# A minibinder at the sheet edge of a GIY-YIG domain

A tyrosine sits midway along a strand of the target, offering a partner both its backbone and its aromatic ring. The target is a GIY-YIG domain-containing protein from Candidatus Roizmanbacteria, and the binder is a 93-residue miniprotein. All structures and outcomes described here come from model predictions rather than experiments.

Target sequence: MFYVYVLLSGDNRSYIGCCFDLKERFKLHQKGKVDATKSRLPVKLATYFAFSDKYTAFNFEKYLKSGSGRGFIKNII

Starting binder: QELELPSLKPKESKKGFRFRERRTKASLEEIVALMRFVARNFADEVYVVVPYYDEETGEDYYLGLKASRDENGEIVVEFASPEEFEELRKVIQ

Structure prediction before any mutation:
Amino acid sequence: MFYVYVLLSGDNRSYIGCCFDLKERFKLHQKGKVDATKSRLPVKLATYFAFSDKYTAFNFEKYLKSGSGRGFIKNII
Amino acid sequence: QELELPSLKPKESKKGFRFRERRTKASLEEIVALMRFVARNFADEVYVVVPYYDEETGEDYYLGLKASRDENGEIVVEFASPEEFEELRKVIQ
Repeated sequence: MFYVYVLLSGDNRSYIGCCFDLKERFKLHQKGKVDATKSRLPVKLATYFAFSDKYTAFNFEKYLKSGSGRGFIKNII
Repeated sequence: QELELPSLKPKESKKGFRFRERRTKASLEEIVALMRFVARNFADEVYVVVPYYDEETGEDYYLGLKASRDENGEIVVEFASPEEFEELRKVIQ
């Protein structure tokens, strides 16, 4: 499975990422091992999407990082 | 054939907690539409995990959904296994 996930930091900003091992990737975020989020800890996992196809997951991540995708995510979170 | 999008007043959004809880239903319908779009265009299955607030228990938990195709090739959206999401919810909350 390929995951597109959304983290929420304490400043209410979101972070969107893609990975194949969500549990391990989320542990890295929590441990401050990911540069993009280490200054915004603590983070929590707000939601995620799982795809069987890597290409689909990348396209969906790209959509979520767009203006339309960010608006969609705010309605979920 | 669904209408039940939340009719939300802009300034009343400051009633916050109740507003967030009610839009879970509307957000679910939007997720289903997105899942159908993804499944239709890529012919693959998709799972989504969303935050859900149970008003009766006062608990937050994750609700799992999947989209796939049935024997006729039509897209079906259904709840995913509770065991899978229960285990994951314990880890990430």

That tyrosine is the target's Y48. In the starting design, binder strand 1 pairs with its strand through backbone hydrogen bonds. Binder helix 1 lies against target F51, N59, F72 and I76, while helix 2 meets target L45 and Y48. Each variant is compared with the parent sequence, the best design up to that point.

## The strand pairing and its flanks

Y62E, in binder strand 2, leaves predicted binding about the same, and the parent sequence is kept. The tyrosine only grazes target L45, and the glutamate finds no steady partner. The pose shifts, but there seems to be little contact here to lose.

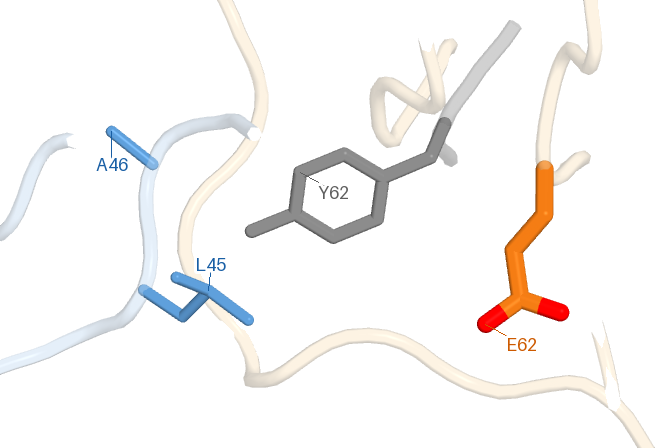
Y62E beside target L45 and A46, with the old side chain in gray, the new one in orange and target residues in blue. The close-ups each come from a single predicted structure, whose polar contacts are dashed; the text counts only contacts that most of the models share.

F42Q, in helix 1, has a negative predicted effect and is dropped. The phenylalanine rests against target N59, whereas the glutamine variant yields no reliable pose. A flexible polar amide is probably a poor replacement for a broad nonpolar ring.

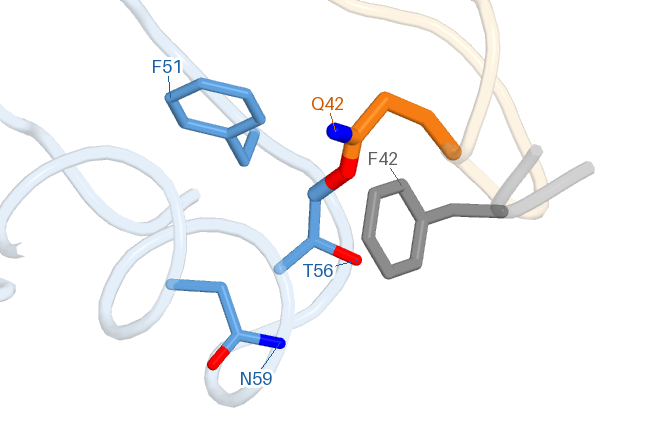
F42Q with target F51, T56 and N59.

With V50T, in strand 1, predicted binding is much stronger, and this variant becomes the parent sequence. Valine packs against target I76; threonine instead packs against target T47 and hydrogen-bonds to it. Threonine keeps the branched shape that suits a strand, and its hydroxyl plausibly adds a specific polar link beside the backbone pairing.

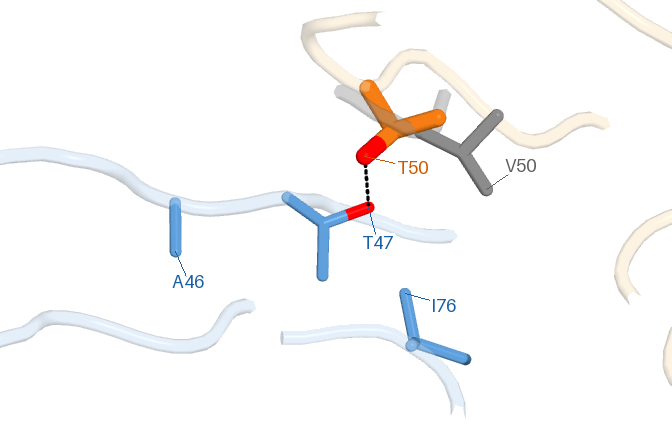
V50T with target A46, T47 and I76.

## Helix 1 and its adjoining loops

F37N/F42L is expected to be a much weaker binder and is set aside. In the parent sequence, binder F37 lies on target Y63 and F72, and binder F42 on target N59, F60 and Y63. The asparagine holds no steady contact, and the leucine sits against target F51 and T56 instead. Stripping two rings from this aromatic patch likely explains the loss, though their shares cannot be separated.

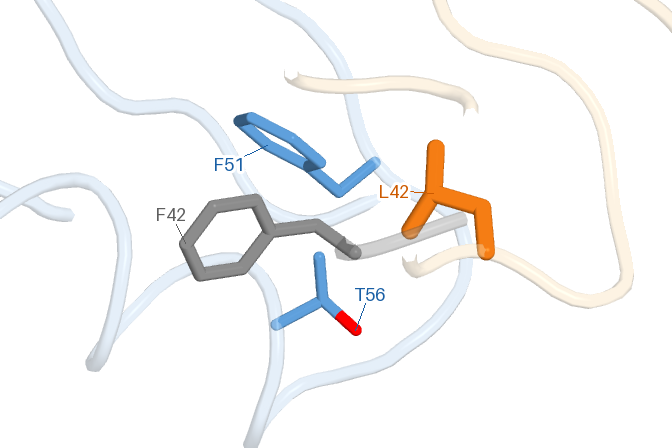
F42L with target F51 and T56, the old binder superimposed on the new pose.

For A43L/P51Q, the predicted effect is strongly negative, so neither substitution is kept. Binder A43, in the loop after helix 1, packs on target F51, and binder P51 brushes target A46 from strand 1. Neither replacement makes a steady contact, and binder F37 leaves target F72. Leucine may be too large for the alanine's niche, but removing the proline could also matter.

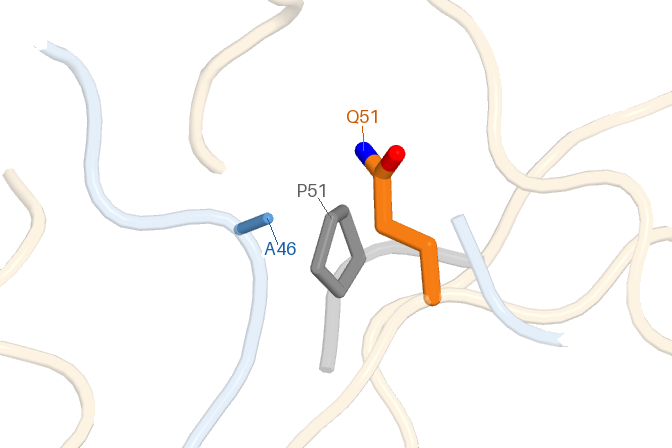
P51Q beside target A46.

A43I/Q93F gives much weaker predicted binding and is discarded. The isoleucine loses target F51 and only skims T56. At the binder's C-terminus, the backbone hydrogen bond from Q93 to target K23 gives way to a glancing touch. New hydrogen bonds from binder T24 and D44 apparently fail to compensate.

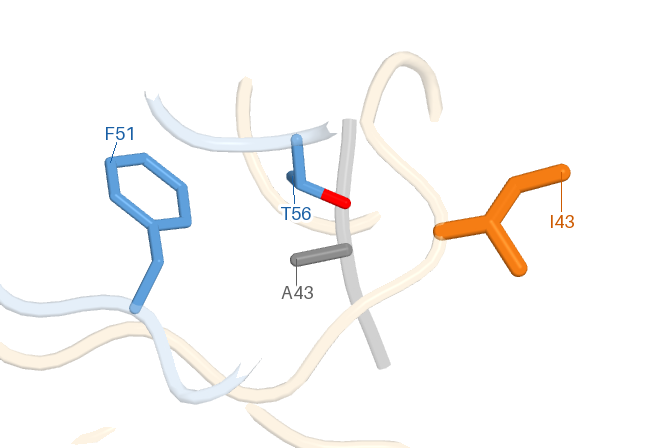
A43I with target F51 and T56.

E30A, in helix 1, has an essentially neutral predicted effect and is not adopted. Neither glutamate nor alanine engages the target steadily, which fits the result.

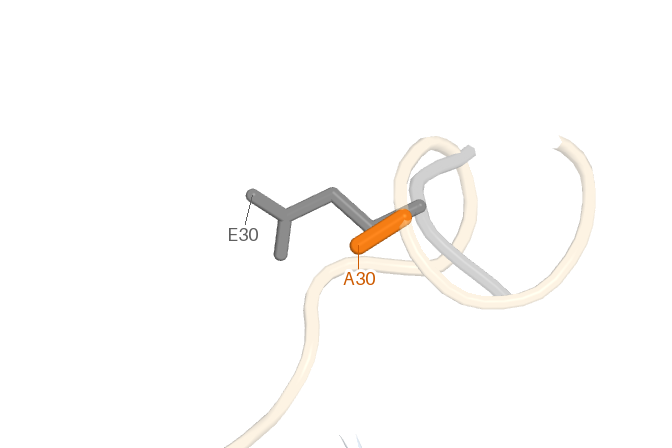
E30A, with no target residue near enough to draw.

A26E, in the loop before helix 1, is expected to be a weaker binder, and the parent sequence stands. Alanine lightly touches target N75 and I76; glutamate keeps neither contact, and the pose shifts. A longer, charged side chain may be hard to accommodate near the isoleucine.

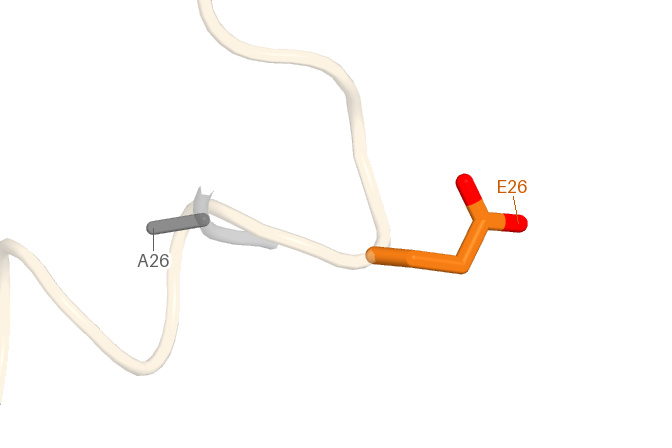
A26E with the old binder superimposed on the new pose and no target residue near enough to draw.

## Around the central tyrosine and the helical face

Predicted binding is weaker for T24L/V49H, which is not retained. The loop leucine gains packing on target I76, where threonine had no steady contact. In strand 1, histidine preserves valine's packing and backbone pairing with target Y48 and adds a hydrogen bond to it. However, binder T50 loses its hydrogen bond to target T47, and binder L88 its bond to target Y48. The new contacts may therefore come at the price of more useful ones.

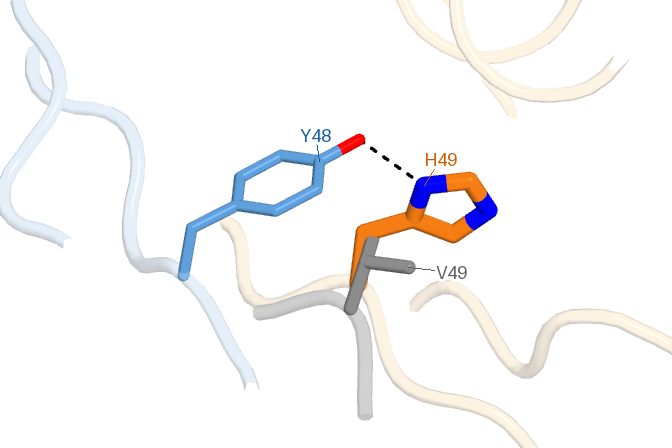
V49H beside target Y48.

E45V/I92V makes little difference to predicted binding and is not carried forward. Binder position 45, in a loop, barely reaches target A50 and F51 with either residue. In helix 2, valine packs on target L45 and Y48 as isoleucine does, suggesting that a slightly shorter nonpolar group suffices.

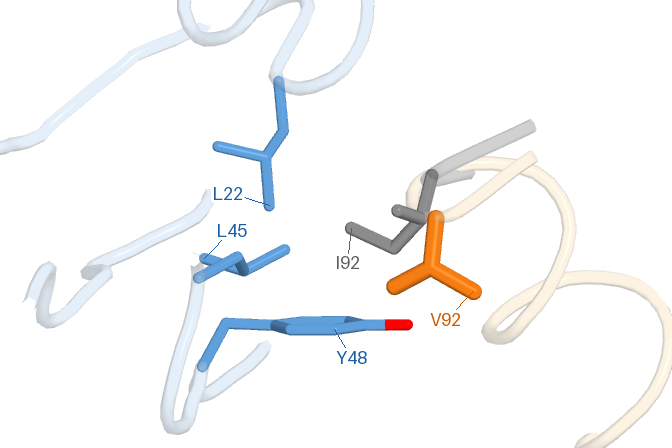
I92V with target L22, L45 and Y48.

L34W, in helix 1, is expected to bind about as well as the parent sequence, which stays. Tryptophan retains leucine's packing on target F72 and I76 and also reaches F49. There appears to be room for the ring, but no clear reward for filling it.

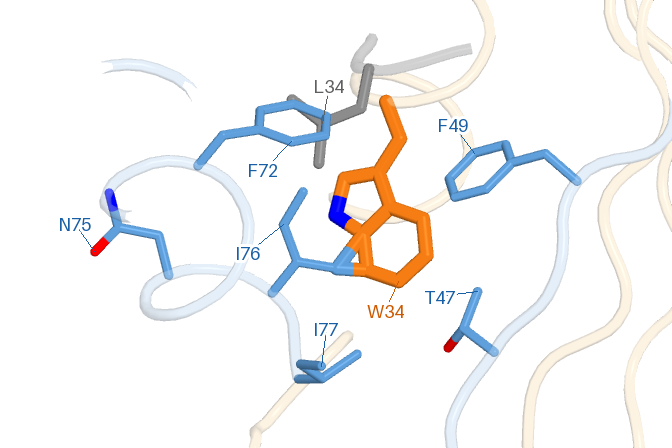
L34W among target T47, F49, F72, N75, I76 and I77.

The predicted effect of S81T is negligible, and it is left out. This binder loop position has no steady target contact with either of these similar residues.

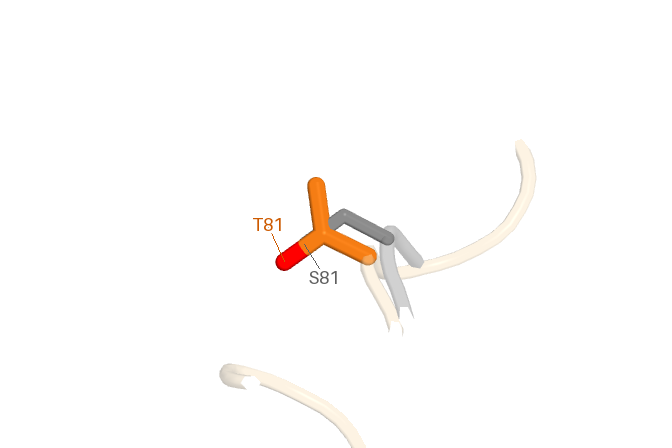
S81T, with no target residue near enough to draw.

## Along the paired strand

A43P/Y47V has a large negative predicted effect and is rejected. Proline loses the alanine's contact with target F51. Valine keeps the backbone bond to target A50 but gives up the tyrosine's packing on M1, and the hydrogen bond from binder T50 to target T47 disappears too. Every variant that replaces binder A43 loses its F51 contact and fares badly, which suggests a tight fit, although each carries a second substitution.

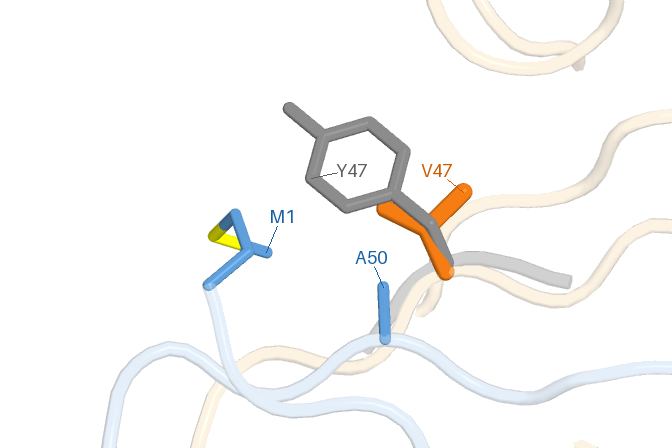
Y47V with target M1 and A50.

With T50W, predicted binding is weaker, so threonine remains. Tryptophan packs on target T47 and I76 but lacks threonine's hydrogen bond to T47. Both valine and tryptophan reach I76 and both trail threonine, implying that the polar link matters more here than nonpolar coverage.

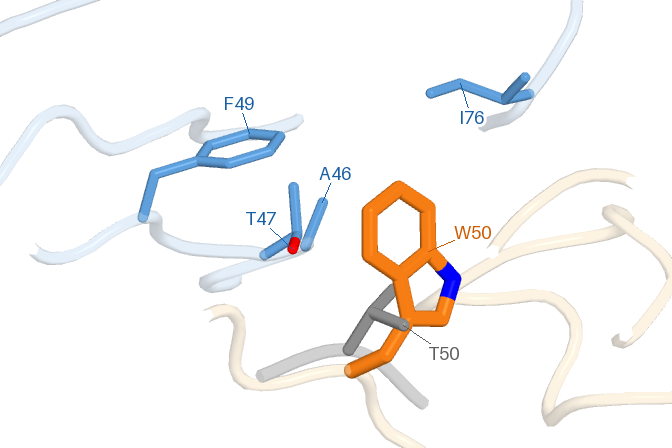
T50W with target A46, T47, F49 and I76.

## Helix 2, the loops and the sheet

E30A/V91A is expected to be a stronger binder, and both substitutions enter the parent sequence. Binder position 30 still has no steady partner. In helix 2, alanine keeps valine's packing on target Y3 and its backbone bond to K23, while giving up L22 and Y48; elsewhere, binder F19 gains target A46. Because E30A alone is neutral, V91A is the likelier contributor, by itself or in combination. The smaller side chain may let the helix settle more comfortably.

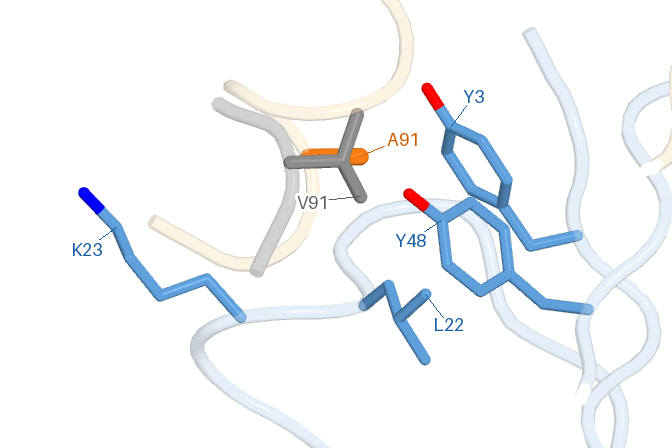
V91A with target Y3, L22, K23 and Y48.

Predicted binding is far weaker with F42L/L88Y, and the pair is dropped. Leucine 42 of the binder only grazes target T56 and F60, where phenylalanine packs on N59, F60 and Y63. In helix 2, the tyrosine keeps the backbone hydrogen bond to target Y48 and adds packing on M1, Y48 and A50. The pose shifts, and binder F37 leaves target Y63. Losing the ring at 42 is a plausible cause, given the other variants there, but the bulkier tyrosine may contribute.

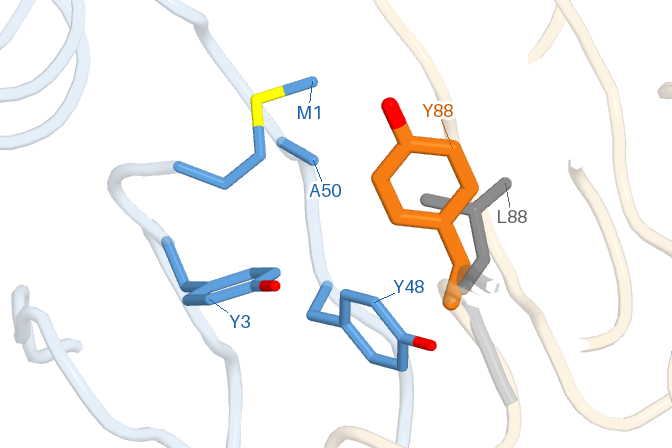
L88Y with target M1, Y3, Y48 and A50.

For E55P, in a binder loop, the predicted effect is positive, and the proline joins the parent sequence. Neither residue touches the target steadily, and binder F19 loses target A46, so the contacts do not explain the gain. Proline might stiffen the loop that follows strand 1.

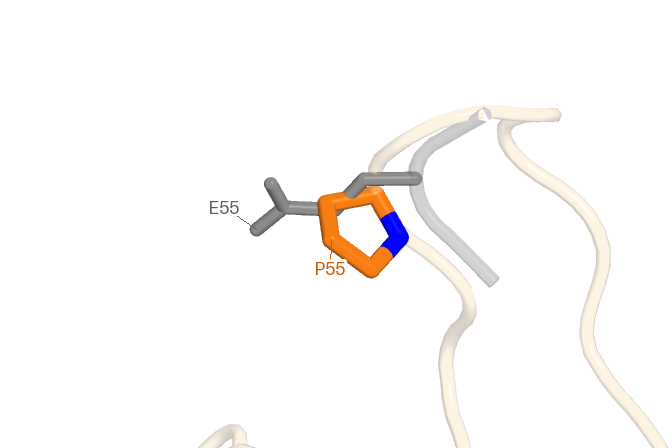
E55P, with no target residue near enough to draw.

R89K, in helix 2, leaves predicted binding essentially unchanged and is not taken up. Both positively charged side chains barely reach target Y48. The contact between binder F19 and target A46 returns without evident benefit.

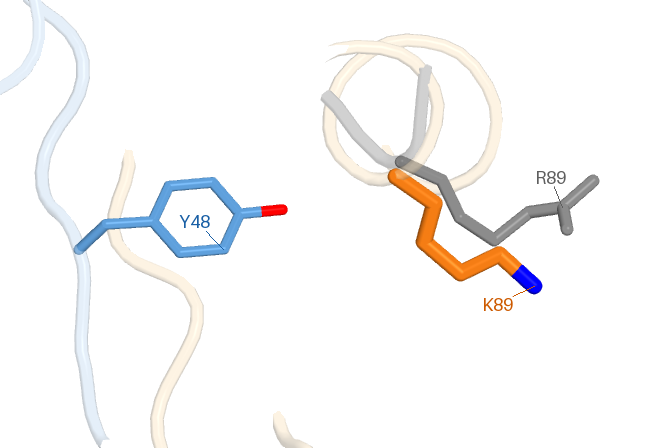
R89K beside target Y48.

V48A, in strand 1, is expected to be a weaker binder, so valine is kept. Alanine still packs on target F49, but the pose shifts, and binder L34, T50 and I92 lose packing on target I76, T47 and L45, respectively. Valine's greater bulk and preference for strands probably help hold these parts in place.

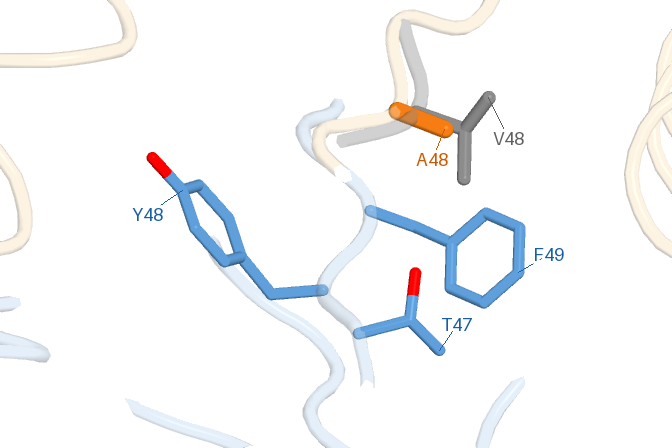
V48A with target T47, Y48 and F49.

## The assembled interface

The best design overall carries E30A/V50T/E55P/V91A. It is expected to be a much stronger binder than the starting design, and its interface is modelled with confidence.

Final binder: QELELPSLKPKESKKGFRFRERRTKASLEAIVALMRFVARNFADEVYVVTPYYDPETGEDYYLGLKASRDENGEIVVEFASPEEFEELRKAIQ

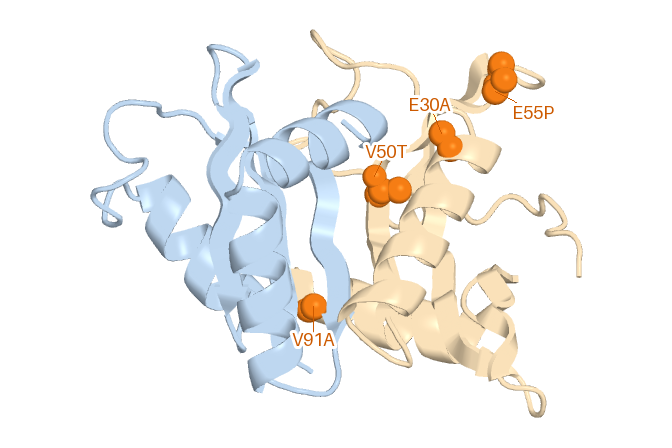
The whole final complex, with the target in pale blue, the binder in pale orange and side chains that differ from the start as orange spheres.

## What the target asks of a binder

The predictions favor a paired strand flanked by nonpolar packing. Binder Y47 and V49 supply backbone bonds to target A50 and Y48, and binder V48 does better than alanine against target F49. The clearest preference is at binder position 50, where a small, branched side chain with a hydroxyl bonds to target T47 and outperforms purely nonpolar or bulky choices.

On helix 1, the predictions favor aromatic rings at binder 37 and 42 against the target patch of F60, Y63 and F72, followed by alanine at 43 against target F51. The evidence for 37 and 43 comes only from paired substitutions. Binder 34 accepts leucine or tryptophan. On helix 2, alanine appears to suit binder 91 beside target Y3, and 92 takes isoleucine or valine against target L45 and Y48. Away from the contact surface, proline is favored at binder 55.

The same predictions argue against glutamate at binder 26, against replacing F42 or A43, and against new contacts that disturb the hydrogen bond from binder T50 to target T47.